# Side-chain swaps in a nanobody against an NlpC/P60 domain-containing protein

Target sequence: MTVAVDTISRNALRWADEHLDSTAYTTRCLAFVEDAIERANEVEIFGGDYAGESADRYGATHTADPAPPGAFVFYRSVGDIEGIRRDWGHVGLSMGDGRVIHAWDRVRVDEASALASLSPAPGWEPLSFRGWTPLSRILEGSRPATWTTDAATAAAHQQAQWLEQDRRGSAPTR

Starting nanobody: QVQLVESGGGLVQAEGSLRLSCLVSGDISGPYVMGWYRQAPGKQREFVARIGPDGDTGYADSVRGRFTISKDNSKKTLYLQMGSLQPEDTAVYYCRLESFVYYWGQGTQVTVSS

In silico complex, binder last:
Amino acid sequence: MTVAVDTISRNALRWADEHLDSTAYTTRCLAFVEDAIERANEVEIFGGDYAGESADRYGATHTADPAPPGAFVFYRSVGDIEGIRRDWGHVGLSMGDGRVIHAWDRVRVDEASALASLSPAPGWEPLSFRGWTPLSRILEGSRPATWTTDAATAAAHQQAQWLEQDRRGSAPTR
Amino acid sequence: QVQLVESGGGLVQAEGSLRLSCLVSGDISGPYVMGWYRQAPGKQREFVARIGPDGDTGYADSVRGRFTISKDNSKKTLYLQMGSLQPEDTAVYYCRLESFVYYWGQGTQVTVSS
Repeated sequence: MTVAVDTISRNALRWADEHLDSTAYTTRCLAFVEDAIERANEVEIFGGDYAGESADRYGATHTADPAPPGAFVFYRSVGDIEGIRRDWGHVGLSMGDGRVIHAWDRVRVDEASALASLSPAPGWEPLSFRGWTPLSRILEGSRPATWTTDAATAAAHQQAQWLEQDRRGSAPTR
Repeated sequence: QVQLVESGGGLVQAEGSLRLSCLVSGDISGPYVMGWYRQAPGKQREFVARIGPDGDTGYADSVRGRFTISKDNSKKTLYLQMGSLQPEDTAVYYCRLESFVYYWGQGTQVTVSS
């Protein structure tokens, strides 16, 4: 059964909105947008191992404002991870109206042009807009998948004994 | 340096069981998700199972009810208990850790004979 791109984007944006203010995705921007597509629509999508690589693989070549709903909006984000300085990238999910929902310090909504004003981590360059990839391209090669999150697991997002070790930056839900 | 090393693969008869392990070394900042993926010859790599920082789990339909993902944080080890194995489960199984970057192990071969 083929599901229309519009339905998939609406489901993903609803899922993403339900995670607004969550810290479960802090530092995991690519995982957030992938989960929004995958968990809300029972699909598996295939990108890179970090946001910059996903932008390369999908071809984040569109720049027209605004990006359509459900597009991945990519930003250049350069810094050091394990001694390698690279454009590791940042990515958010287009809301279709010039806003982007994305995982930064927490899941938040910002104007697409305003992400460049976010304060980067020490040693990192400020974000700069790179381009966006339409949902239809992201869904190329996708396959059905089941992503189980039972009620007990969903309620546990805020806690996790794993995060009790301290250093979680902010709020629960993980 | 984050590294993932899988073990526990091998040859097993249909309807048999196998337990895969993935040892994590290196320092990982923040919460992360771990999972198992597999790739059969000539096919695209596919999701098998995942476990989140809260212990939430997810499974591909093809393995639901037969496979169980778990982790032991004190041993920094992820597990996949595979039961009721079928020839269609034959693949290289990869461990993945999802953090700022996705990290992959080198894979362990599972072969299920009929």

The nanobody's CDR3 loop sits against the target's helical residues L30, A31 and E34 and nearby D49, I81 and W88. Its CDR2 loop and framework lie near target R39 and the stretch from R143 to W147. Residues are numbered sequentially along each chain, without an antibody numbering scheme.

The structures and effects here are all computed, and no binding was measured. Each mutant is compared with the baseline, the best design up to that point.

## D56→N and F100→Q

Binder D56, in CDR2, forms a salt bridge with target R39. Binder F100, in CDR3, rests against target T27, I81 and W124. The predicted change in binding is an increase, so both swaps enter the baseline.

N56 has no steady contact, and Q100 keeps only I81. The pose shifts, adding hydrogen bonds from binder Q44 to the target's G141 backbone and from binder Y103 to target E82, while some packing on target R143 and W147 disappears. The repositioning may explain the gain, but neither swap can be credited alone.

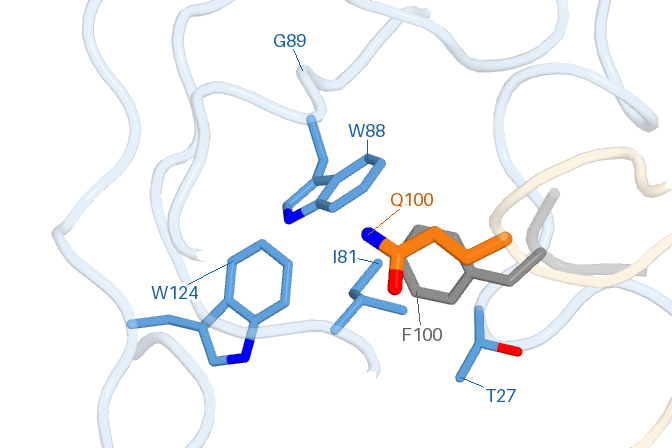
F100→Q near target T27, I81 and W124, with the old side chain gray, the new one orange and target residues blue. The close-ups each come from a single predicted structure, whose polar contacts are dashed; the text goes by what most predictions agree on, which may be fewer bonds.

## E98→L

Binder E98, in CDR3, pairs with target R28 and touches A31, though it lies near the like-charged D35. Modelled with the target, the mutant appears a far weaker binder and is dropped.

No reliable pose emerges. Leucine cannot form a salt bridge, which suggests that pairing with R28 matters more than escaping D35.

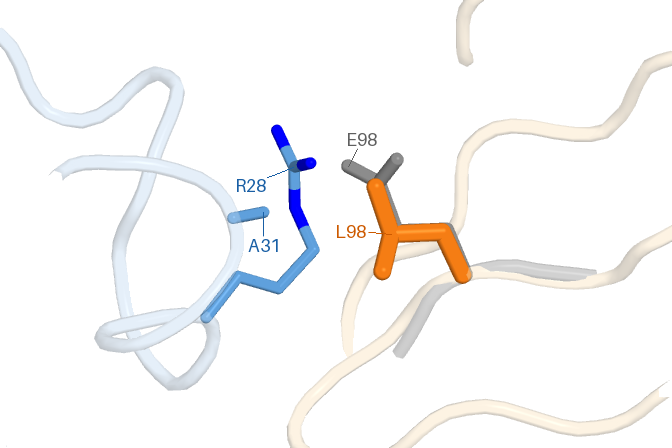
E98→L, overlaid on the baseline pose, beside target R28 and A31.

## N56→Q and Y102→N

Binder N56 has no steady partner. Binder Y102, in CDR3, packs against target L30, A31, E34 and D49. It hydrogen-bonds to E34 and the A31 backbone, and its own backbone bonds to that of D49. The pair is predicted to weaken binding greatly, and the baseline stands.

The mutant's placement is uncertain. Losing the well-connected ring is the likelier cause, although Q56 may contribute.

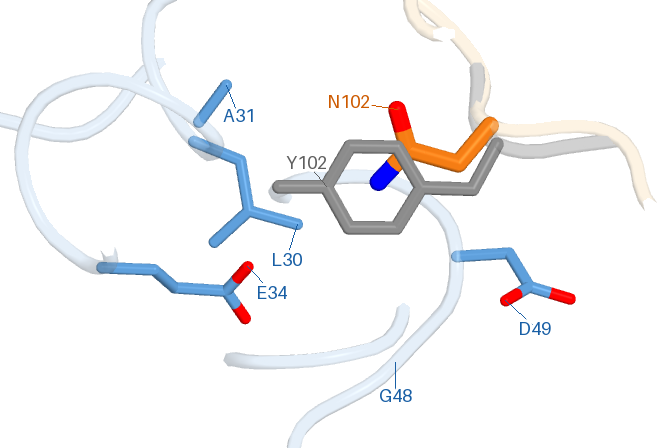
Y102→N with target L30, A31, E34 and D49.

## Y102→D

Here the binder's tyrosine, with its packing and hydrogen bonds around target A31 and E34, is swapped alone. Predicted affinity falls sharply, and the swap is discarded.

There is no dependable pose to inspect. Aspartate is probably too short to fill the space, and it would bring negative charge toward target E34 and D49.

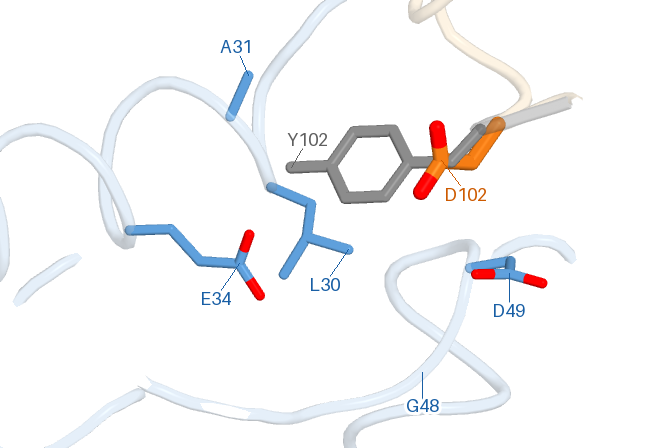
Y102→D, placed on the baseline pose, among target L30, A31, E34 and D49.

## Y102→K

The same binder ring, lying against target L30, A31, E34 and D49, now gives way to a long, positive side chain. This mutant is expected to bind less tightly than the baseline, so tyrosine stays.

In a shifted pose, K102 forms a salt bridge with target E34, bonds to the G48 backbone and retains the D49 contacts. It loses L30 and A31. Complementary charge seems to make up only partly for the ring, which may be why lysine fares better than aspartate.

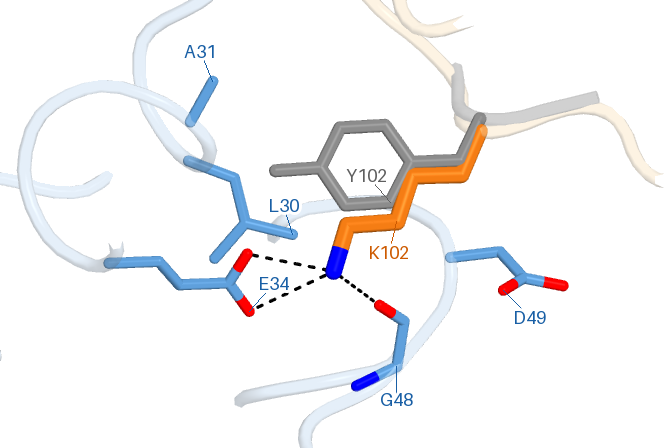
Y102→K alongside target E34, G48 and D49.

## Y59→S and Y102→D

Binder Y59, in CDR2, only grazes target W147, whereas Y102 nestles against L30, A31, E34 and D49. The computed effect on binding is a large decrease, and neither swap is kept.

The model settles on no clear pose. Y102→D does comparable harm alone, so we learn little about position 59.

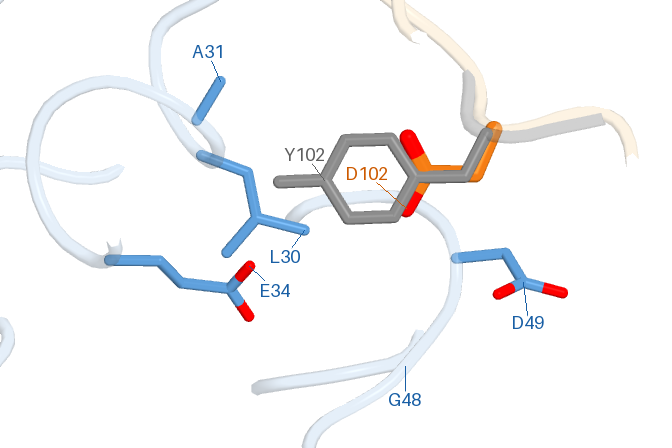
Y102→D, superimposed on the baseline pose, with target L30, A31, E34 and D49.

## V101→F

Binder V101, in CDR3, lies against the target's Y50 and W88 rings. In the modelled complex the mutant looks a much weaker binder, so valine remains.

Its pose is unreliable. Aromatic neighbours might seem to invite another ring, but the space probably suits a smaller side chain.

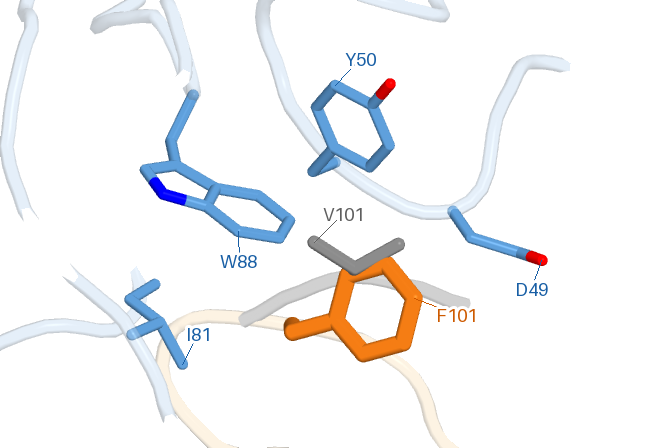
V101→F near target Y50, I81 and W88.

## G58→E

Binder G58, in CDR2, has no side chain and no lasting target contact. The swap is predicted to strengthen binding and joins the baseline.

E58 lies along target R39 and forms a salt bridge with it. The pose shifts, and binder D61 gains a hydrogen bond to target T148. The likely benefit is an acidic partner for R39, which lost one with D56→N.

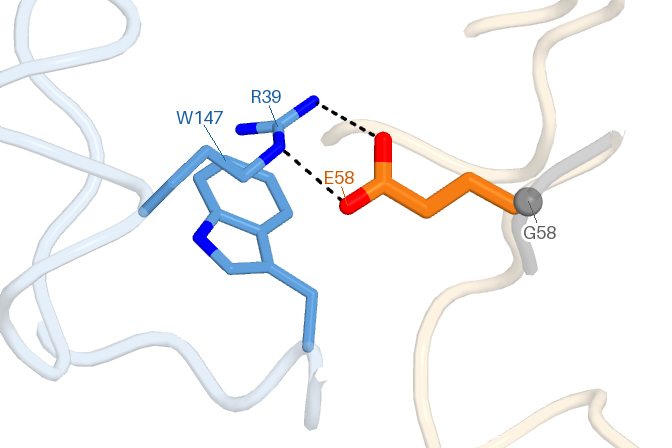
G58→E beside target R39 and W147.

## D54→R and S99→P

Binder D54, in CDR2, has no steady contact, and S99, in CDR3, just brushes target T27 and R28. Computed affinity drops steeply relative to the baseline, and both swaps are left behind.

No trustworthy pose results, and the old contacts do not explain the loss. Either the charge reversal or proline's constraint on the backbone could be responsible.

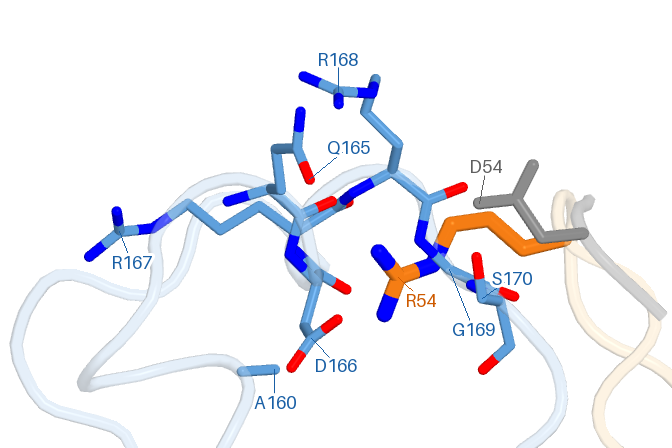
D54→R, laid onto the baseline pose, with target A160 and Q165 through S170.

## S99→L and Y102→S

Binder S99 makes only glancing contact with target T27 and R28, while Y102 packs and hydrogen-bonds around A31 and E34. The mutant is predicted to bind far less tightly and is set aside.

Its position on the target is unresolved. Serine cannot reproduce the tyrosine's packing, which is plausibly enough to explain the loss, though L99 is not tested separately.

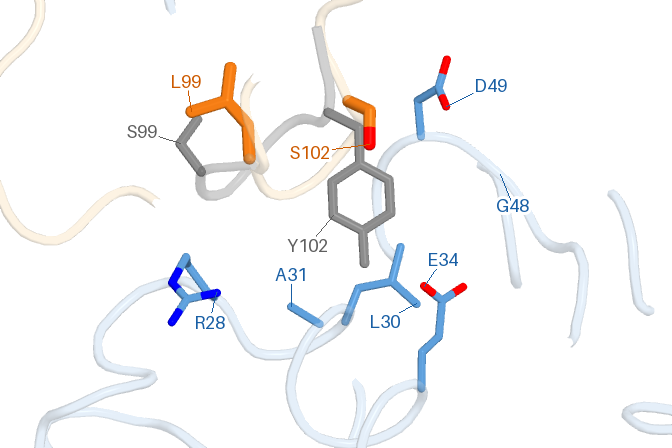
S99→L and Y102→S, overlaid on the baseline pose, near target R28, L30, A31 and E34.

## R50→T and N56→Y

In the baseline, binder R50 of CDR2 pairs with target D35 but sits close to the positive R39. Binder N56 still lacks a steady contact. The predicted result is a gain in binding, and both swaps are carried forward.

T50 only skims R39, while Y56 packs against target T149, A154 and H157. Binder D54 now hydrogen-bonds to H157 and binder T57 to T153, although the bond from binder Y103 to target E82 is lost. A ring against this helix and less repulsion from R39 could both help, and their shares cannot be separated.

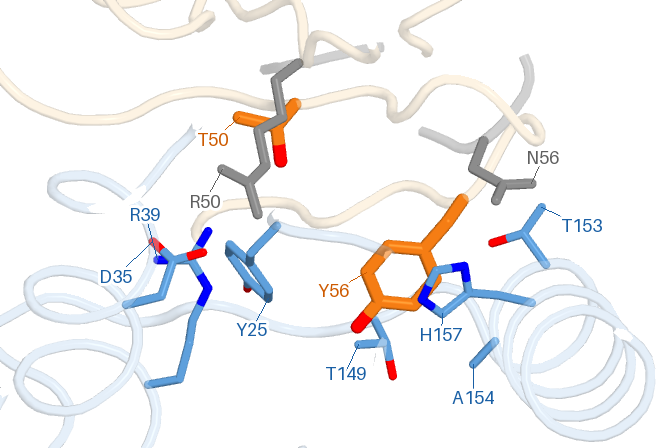
R50→T and N56→Y with target D35, R39, T149, A154 and H157.

## S99→D and V101→L

Binder S99 lightly touches target T27 and R28, and V101 rests on W88. As modelled, this mutant seems a far weaker binder, so the baseline is unchanged.

D99 forms no salt bridge with R28. L101 reaches target Y50 and I81 as well as W88, yet binder T57 loses its hydrogen bonds to target D150 and T153. Extra bulk at 101 may unseat the distant CDR2, in keeping with V101→F, but D99 could also be responsible.

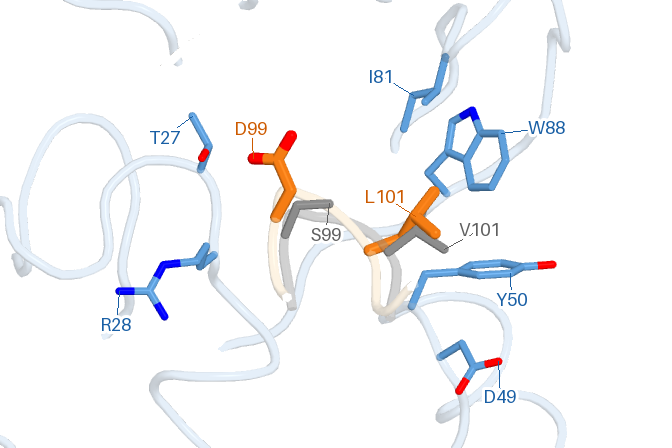
S99→D and V101→L near target T27, R28, Y50, I81 and W88.

## G55→S and Y56→F

Binder G55, in CDR2, grazes target T153, and Y56 lies on T149, A154 and H157. The swaps are predicted to leave binding about the same and are not adopted.

S55 remains peripheral. F56 keeps the tyrosine's packing and adds T153, and binder Y103 regains its bond to target E82. This suggests that the ring matters more than the hydroxyl at position 56.

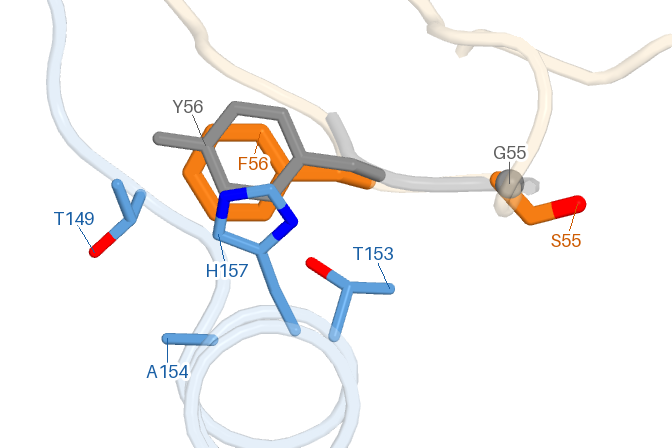
G55→S and Y56→F beside target T149, T153, A154 and H157.

## P31→G and Q100→L

Binder P31, in CDR1, brushes target T26, T27 and R28, while Q100 packs against I81. Expected affinity decreases, and the baseline is retained.

G31 grazes only R28. L100 adds packing on target W124 and a backbone bond to T27, but binder T57 again loses its bonds to D150 and T153. Local gains may come at CDR2's expense, or glycine may loosen CDR1.

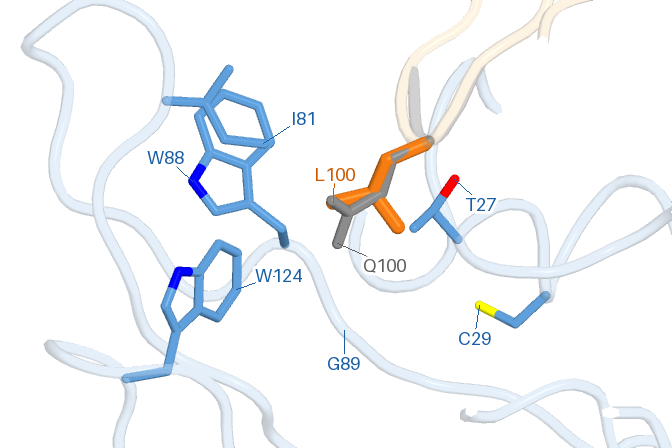
Q100→L with target T27, I81 and W124.

## D54→T

Binder D54 now touches target H157 and hydrogen-bonds to it. The mutant is predicted to bind much less tightly, so aspartate stays.

T54 makes no steady contact. The carboxylate probably helps hold CDR2 against the helix by accepting a hydrogen bond from the histidine, a role threonine does not take over.

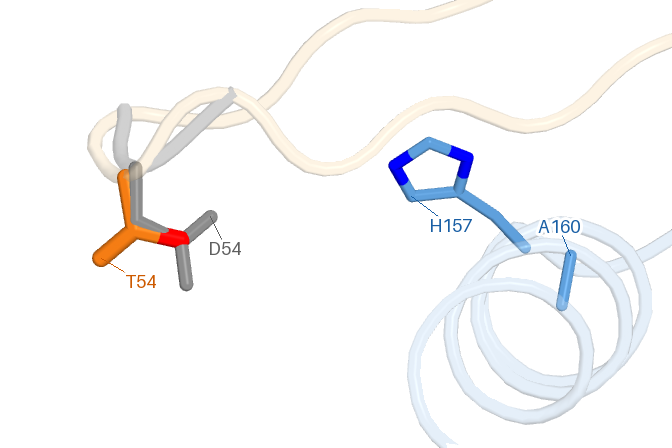
D54→T near target H157 and A160.

## The resulting design

The best design carries R50→T, D56→Y, G58→E and F100→Q. It is predicted to bind far better than the starting nanobody, with a confidently modelled interface.

Final sequence: QVQLVESGGGLVQAEGSLRLSCLVSGDISGPYVMGWYRQAPGKQREFVATIGPDGYTEYADSVRGRFTISKDNSKKTLYLQMGSLQPEDTAVYYCRLESQVYYWGQGTQVTVSS

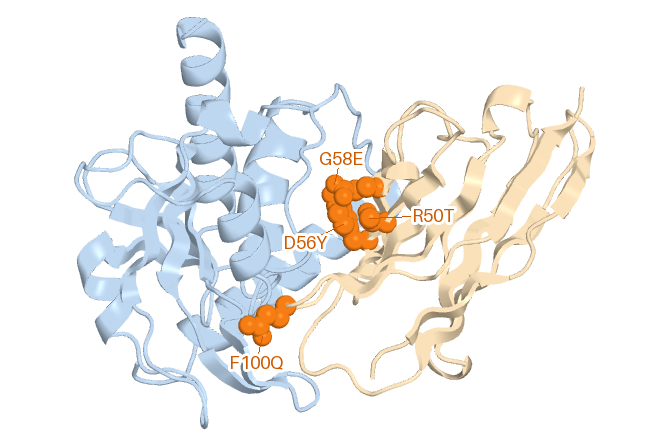
The final complex, with the target pale blue, the binder pale orange and side chains that differ from the start as orange spheres.

## What this target wants from a binder

In CDR3, the predictions favor tyrosine at 102, packing against target L30 and A31 while hydrogen-bonding to E34. They also favor glutamate at 98 facing target R28, and a compact valine at 101 against W88. Glutamine serves at 100, though it is never tested alone.

In CDR2, they favor aspartate at 54 for target H157, an aromatic ring at 56 against T149, A154 and H157, and glutamate at 58 for R39. A small, neutral residue at 50 accompanies that ring.

The models argue against replacing Y102, removing the acids at 54 or 98, or enlarging V101. They also suggest caution with added CDR3 packing when it coincides with binder T57 losing its hold on target D150 and T153.